The surface this nanobody covers is a stretch of strands and neighbouring loops on a TOBE domain-containing protein from Flammeovirga, rich in polar and charged side chains. Every structure and change in binding described here comes from computation rather than measurement.

Target: MNRFTGIITRIDGQQNIHQLSIQLNDVSFRALIIDHEINPINFSVGDKVGVIFKDSEVFMGKDHIEHISIQNQVSGVIKNIEIGDVLSRVFLETSIGMVSSLISSSSVKRLDFKKGEKACAFIKTNEIILEKI

Starting binder: QVQLQESGGGLVQAGGSLRLSCAASRSLSDDFLMNWYRQPPGMQRELVATIINERVTFYADSVKGRFTISRDRARNTVYLQMNSLKPEDTGVYYCNAKDPATTSPRGPNYWGQGTQVTVSS

Here is the predicted structure of the unmutated complex.
């Protein structure tokens, strides 16, 4: 489980669907929040929040990608790889902290991920959980 | 394209004060994030303070109560007033402006070149 602290900087949308922008150190994240009609959004610009996402929801690439719908992209250096038979855990050292990704071992091999090399983590906006602090 | 120019750094004794300035090359809208970061010797750059428009401010816990961020829209300038300075405040201080309205995760992100602050014991 990845957990970081950020500051809400913008709230877009109306009614029960909102996109929040969160500043995580020098990186901007986007989170999609869908409120049910009886549970209105309780976040405001300026709130300090926990930003939480599962390592199984983190995609990995060699660099950022401009022409892709995934909005959250964080570059860093691979600190470690825990190789398993089917699944491998990649640890990416970034300006927001250590990002953990659980991907197929065949993907680690195919992309030739190695400790000390640059990589990029990708997280969809709807996979972000926000926790008011 | 926006250019940011920091000034006001220098050498100061512990307990002293400095005021950093960050001049922008053109007017920026109210919803831009104006930030101060610092990079202590041998450490990663860290967020120090944020101002959104002229009202909403945030501070790192290590500087809360001692530092004040403010914005002068007429002069296109952001200030960091640093009081009760400590040796651990030593580092290069960077001004940063981010456009929060961008749809790109790496959207417009402007940095100054930095100004050195050294606090002697």

Numbering runs sequentially along each chain, not by an antibody scheme, and all substitutions are in the binder. The starting design, our current lead, makes salt bridges to target R10 and D26 and hydrogen bonds to target Q23, N25 and R30.

Q: Do V to I at position 56 and S to G at position 104 favour binding or disfavour it?

A: They are predicted to disfavour it. V56 in CDR2 only grazes target V45 and G46, and S104 in CDR3 grazes target E66. The variant has no reliable pose, so contacts offer no explanation, and the lead stays.

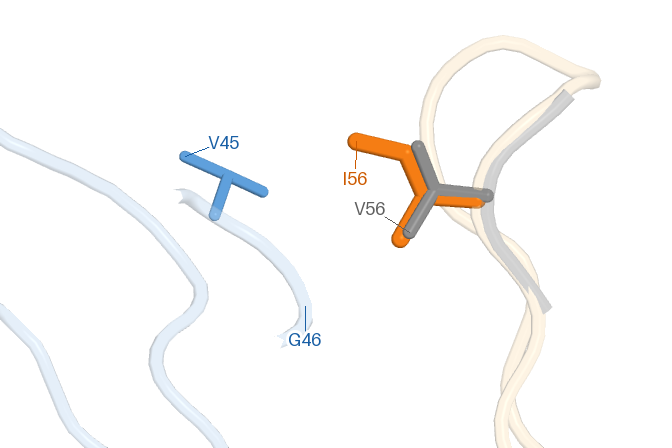
V to I at position 56, overlaid on the earlier pose near target V45 and G46, with the old side chain gray, the new one orange and target residues blue. These views use one predicted model apiece and draw its polar contacts as dashes; a bond that most other predictions lack is treated as absent in the text.

Q: How do N to H at position 35 and R to I at position 106 compare with the current lead?

A: Predicted affinity falls short. N35 in CDR1 hydrogen-bonds to target Q23, and R106 in CDR3 rests against target H64. Either contact might suffer, but the variant cannot be placed with confidence, and both substitutions are dropped.

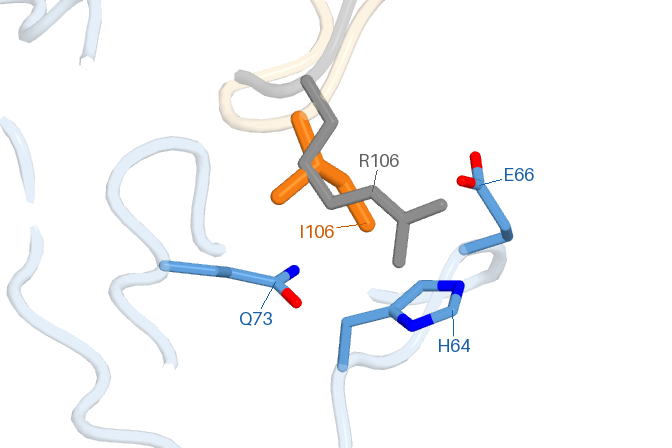
R to I at position 106, overlaid on the earlier pose near target H64, E66 and Q73.

Q: Tell me whether P to T at position 100, A to R at position 101 and R to S at position 106 leave binding better or worse.

A: Better, by prediction. In CDR3, T100 keeps proline's packing against target R10 and adds a hydrogen bond, while R101, like alanine, hardly reaches R10. S106 trades contact with target H64 for a hydrogen bond to target E66, which binder S104 now also bonds. Hydroxyls plausibly suit these charged partners, though the credit cannot be divided. All three substitutions carry forward.

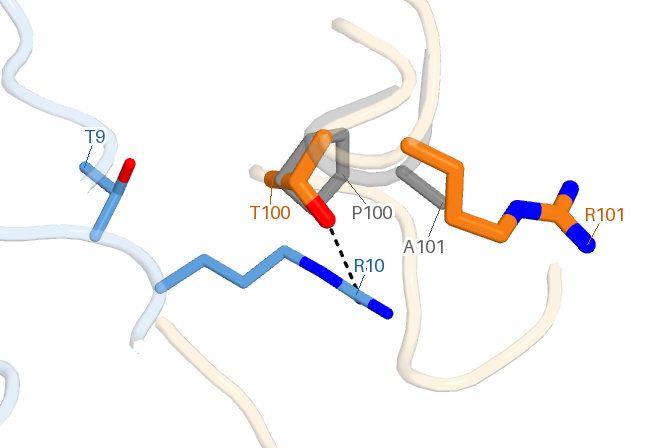
P to T at position 100 and A to R at position 101, with target T9 and R10.

Q: Does L to A at position 33 favour binding or disfavour it?

A: The prediction favours it. L33 in CDR1 packs against target T9 and Q23, whereas alanine only brushes Q23, and the binder shifts. Binder D31 loses its salt bridge to target R10, and binder N35 its bond to Q23. In exchange, framework Y37 moves its hydrogen bond from target N25 to D26, and framework L47 packs against both. Removing bulk may permit a better overall seating. A33 joins the lead.

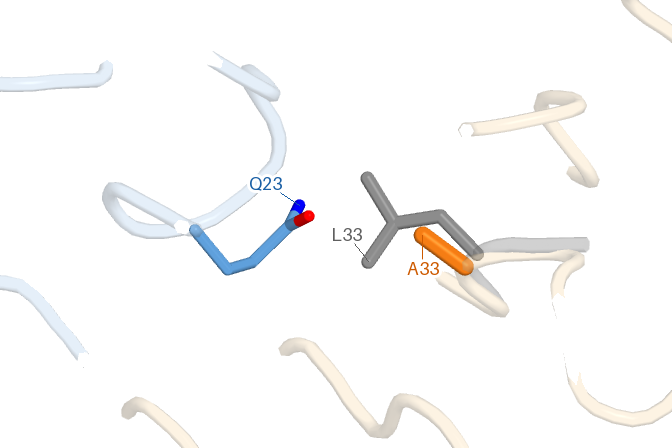
L to A at position 33 beside target Q23, with the old binder overlaid on the new pose.

Q: How does a variant with F to I at position 58, K to L at position 98 and S to G at position 104 compare?

A: It closely matches the lead in predicted affinity. F58 in CDR2 covers target I7, Q23 and N25, while isoleucine meets I7 and G46. In CDR3, L98 swaps a salt bridge with target D26 for packing on target Q23 and S28, and G104 loses the bond to target E66. The binder shifts and recovers several starting contacts, perhaps offsetting the losses. Nothing is kept.

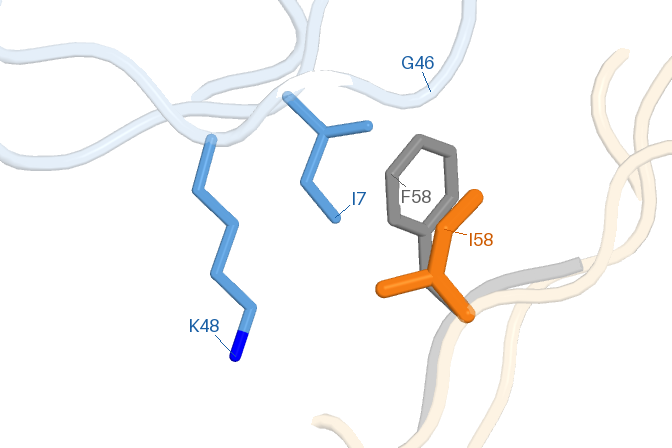
F to I at position 58 near target I7, G46 and K48, with the old binder overlaid on the new pose.

Q: Does R to T at position 101 leave binding better or worse?

A: Far worse in the prediction, so R101 stays. Both side chains make only glancing contact with target R30. Binder T100 loses its packing on target S28, and binder T103 gains a bond to the backbone of target Q71. These changes do not readily explain so large a drop.

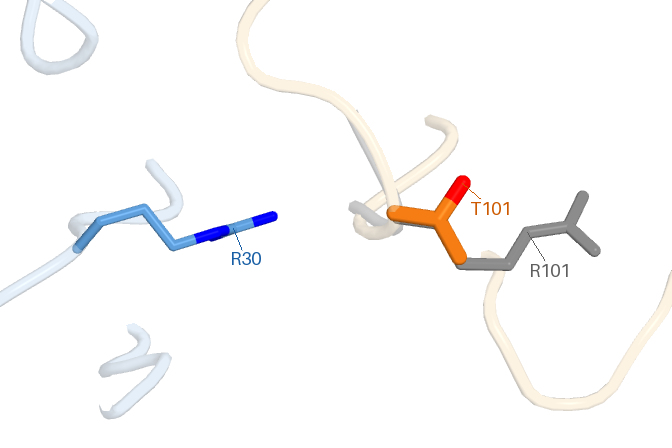
R to T at position 101, with target R30.

Q: Does S to A at position 106 favour binding or disfavour it?

A: It is predicted to disfavour it. S106 hydrogen-bonds to target E66 through both side chain and backbone, while alanine scarcely touches it. Binder T103 also rearranges, losing its packing and original bond at target Q71. Since alanine is serine without the hydroxyl, that group probably helps secure the loop. S106 is retained.

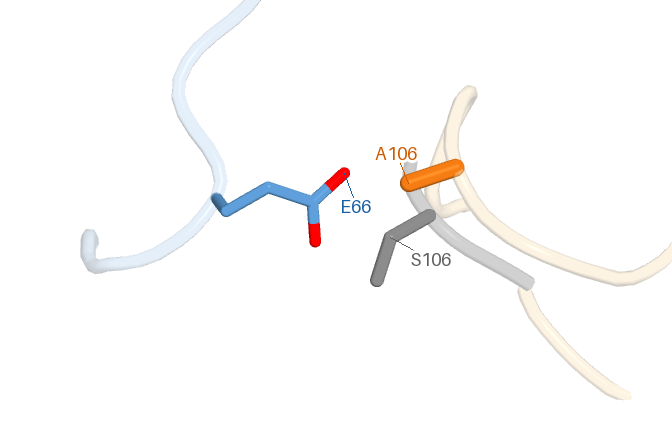
S to A at position 106, with target E66.

Q: How do V to I at position 56 and D to N at position 99 compare with the current lead?

A: They outperform it in predicted affinity, and both carry forward. I56 packs on target I7 as valine does, a natural hydrophobic pairing. Position 99 in CDR3 has no lasting target contact either way, but loses a negative charge. Binder R101 now lies against target R10, despite their like charges. Neither substitution is isolated, and the source of the gain is unclear.

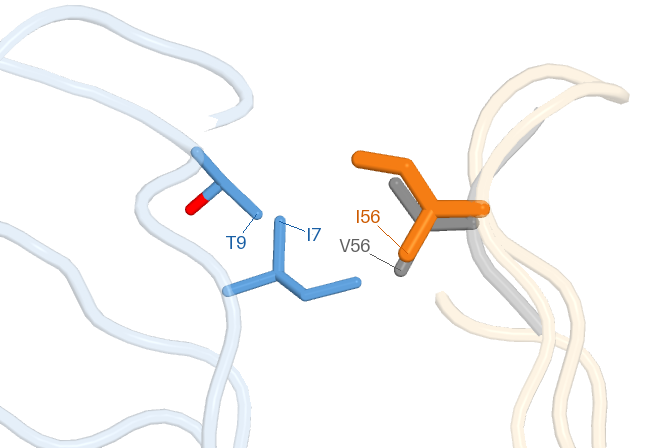
V to I at position 56, with target I7 and T9.

Q: Tell me whether K to L at position 98, on its own, leaves binding better or worse.

A: Neither; predicted binding looks about equal. K98 only skims target D26 in this lead, while leucine packs on target Q23 and S28. The pose shifts again, restoring binder D31's salt bridge to target R10 but costing Y37 its bond to D26 and L47 its packing. The two arrangements seem to be an even trade, and K98 stays.

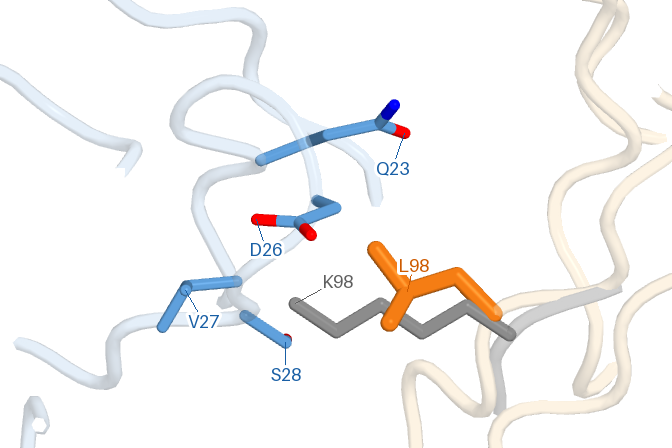
K to L at position 98 near target Q23, D26 and S28, with the old binder overlaid on the new pose.

Q: Do S to G at position 104 and P to S at position 105 favour binding or disfavour it?

A: They strongly disfavour predicted binding and are discarded. In the lead, S104 bonds to target E66, and P105 packs on target H64 and E66. G104 instead pairs with the backbone of target S28, and S105 with those of target Q73 and S75, while S106 loses its backbone bond to E66. Both substitutions add flexibility, which may let CDR3 stray from a better arrangement.

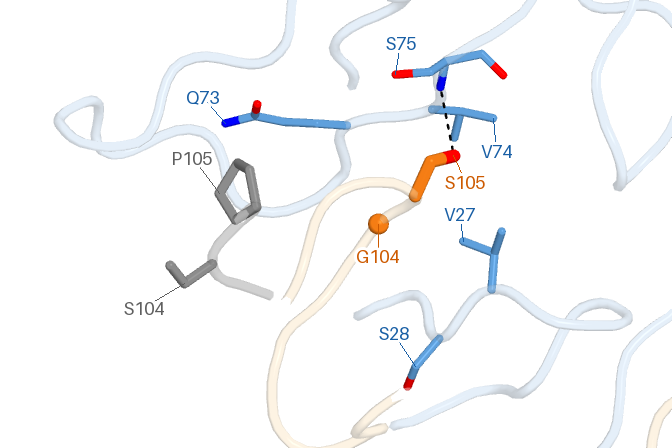
S to G at position 104 and P to S at position 105 near target S28, Q73 and S75, with the old binder overlaid on the new pose.

Q: How does S to R at position 106 compare with the current lead?

A: It falls short in predicted affinity. Arginine makes a salt bridge with target E66, but serine's backbone bond disappears, as does binder T103's bond to target Q71. Taken with the alanine result, this suggests that a short, close hydrogen-bonding side chain suits the site better than a long charged one. S106 remains.

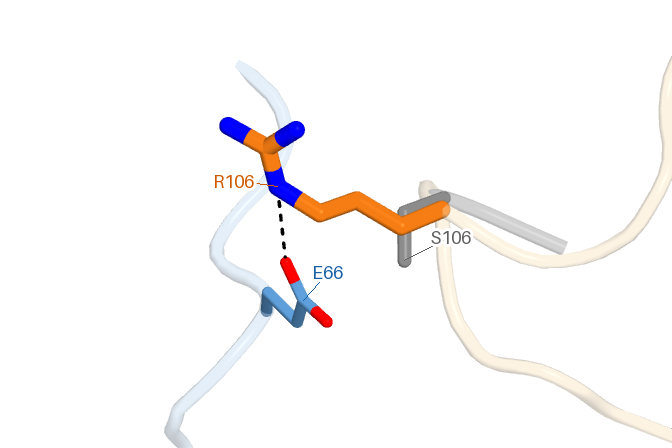
S to R at position 106, with target E66.

Q: Does I to V at position 52 leave binding better or worse?

A: Better, as computed, and V52 enters the lead. This CDR2 position packs against target Q23 before and after, so the contacts give no clear reason. Valine, one carbon smaller, may simply fit more comfortably.

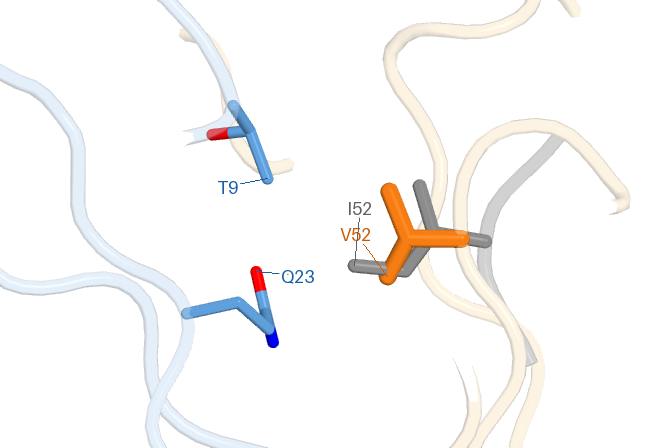
I to V at position 52, with target T9 and Q23.

Q: Does P to L at position 105 favour binding or disfavour it?

A: The prediction strongly disfavours it. Leucine keeps proline's contact with target H64 but not with E66, and binder T103 loses its bond to target Q71. A hydrophobic side chain is apparently not enough; proline's ring probably shapes the loop. P105 stays.

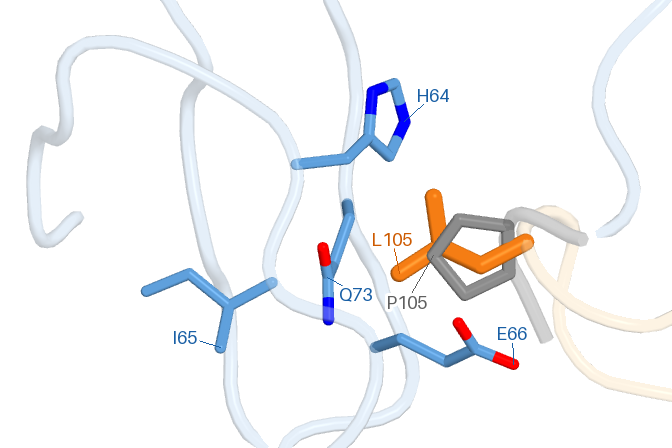
P to L at position 105, with target H64, I65, E66 and Q73.

Q: How do T to I at position 50 and T to S at position 100 compare with the current lead?

A: They fall far short in predicted affinity. T50 in CDR2 packs on target N25, while T100 packs on target S28 and bonds through its backbone to target R30. No dependable pose emerges to show which substitution matters, and neither is kept.

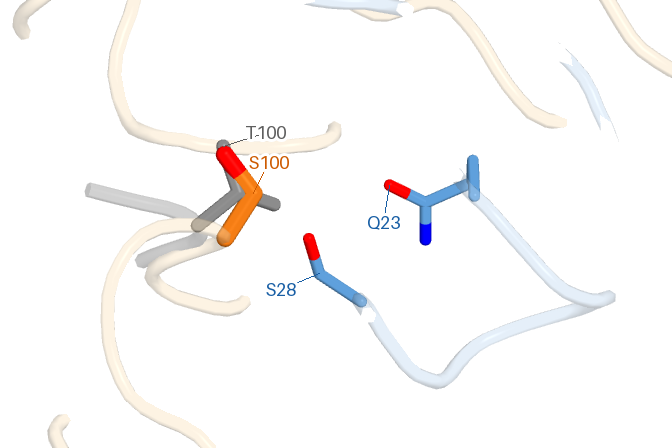
T to S at position 100, with target Q23 and S28.

Q: Tell me whether T to L at position 50 leaves binding better or worse.

A: Far worse by prediction, again without a trustworthy pose, so T50 stays. Leucine and isoleucine are both larger than threonine and lack its hydroxyl, which may suit them poorly to the space beside polar target N25.

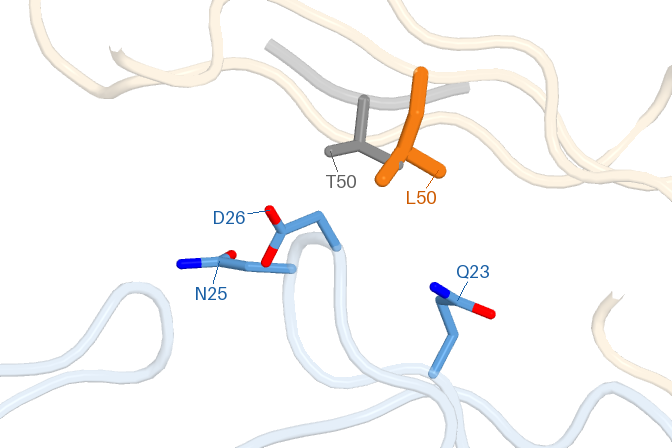
T to L at position 50, with target Q23, N25 and D26.

Q: Does T to P at position 102 favour binding or disfavour it?

A: It is predicted to disfavour it strongly, and is rejected. Proline packs on target R30, which threonine only brushes, but binder T103 loses its hold on target Q71, and binder S104 its bond to target E66. Restricting the backbone here may misplace the rest of CDR3.

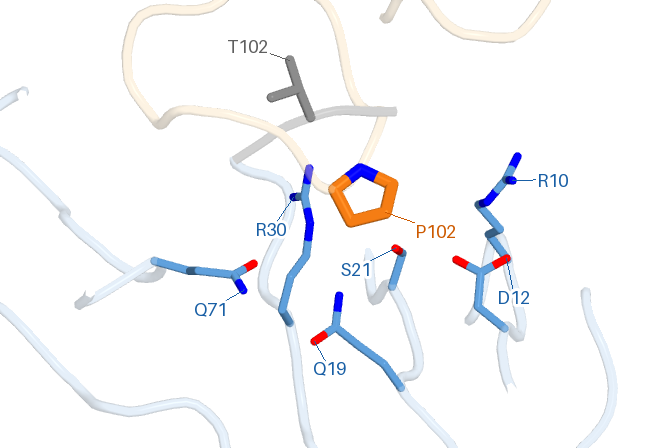
T to P at position 102 near target R10, R30 and Q71, with the old binder overlaid on the new pose.

The best design overall carries A33, V52, I56, N99, T100, R101 and S106. It has a confidently modelled interface and is predicted to bind far better than the start.

Final binder: QVQLQESGGGLVQAGGSLRLSCAASRSLSDDFAMNWYRQPPGMQRELVATIVNERITFYADSVKGRFTISRDRARNTVYLQMNSLKPEDTGVYYCNAKNTRTTSPSGPNYWGQGTQVTVSS

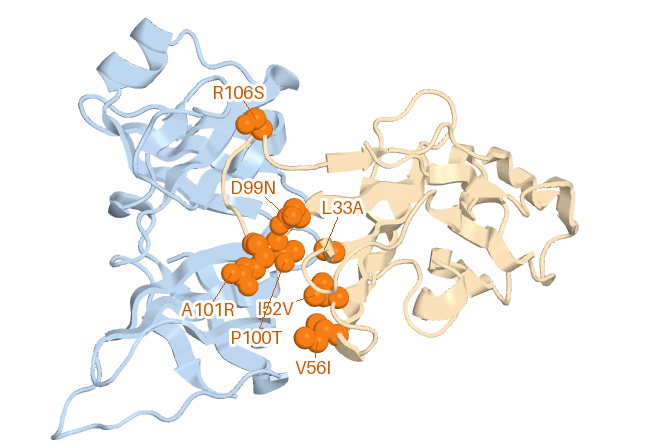
The final complex, with the target pale blue, the binder pale orange and side chains that differ from the start as orange spheres.

The predictions favour a binder that holds this target in two regions. In the first, binder Y37, L47 and K98 meet target D26 with a hydrogen bond, packing and a salt bridge, although leucine does about as well at 98. Hydrophobic V52, I56 and F58 cover target I7, Q23 and N25. Smaller side chains are preferred at binder positions 33 and 52, and threonine over larger hydrophobic ones at 50.

In the second, CDR3 lays T100 against target S28 and R30, T103 against target Q71, P105 against target H64, and the hydroxyls of S104 and S106 against target E66. Arginine is favoured over threonine at 101, for unclear reasons. The predictions argue against adding proline at 102, removing it at 105 or replacing serine at 106. Those variants gain contacts of their own, yet each disturbs the hold on target E66 and Q71 and is expected to bind less well.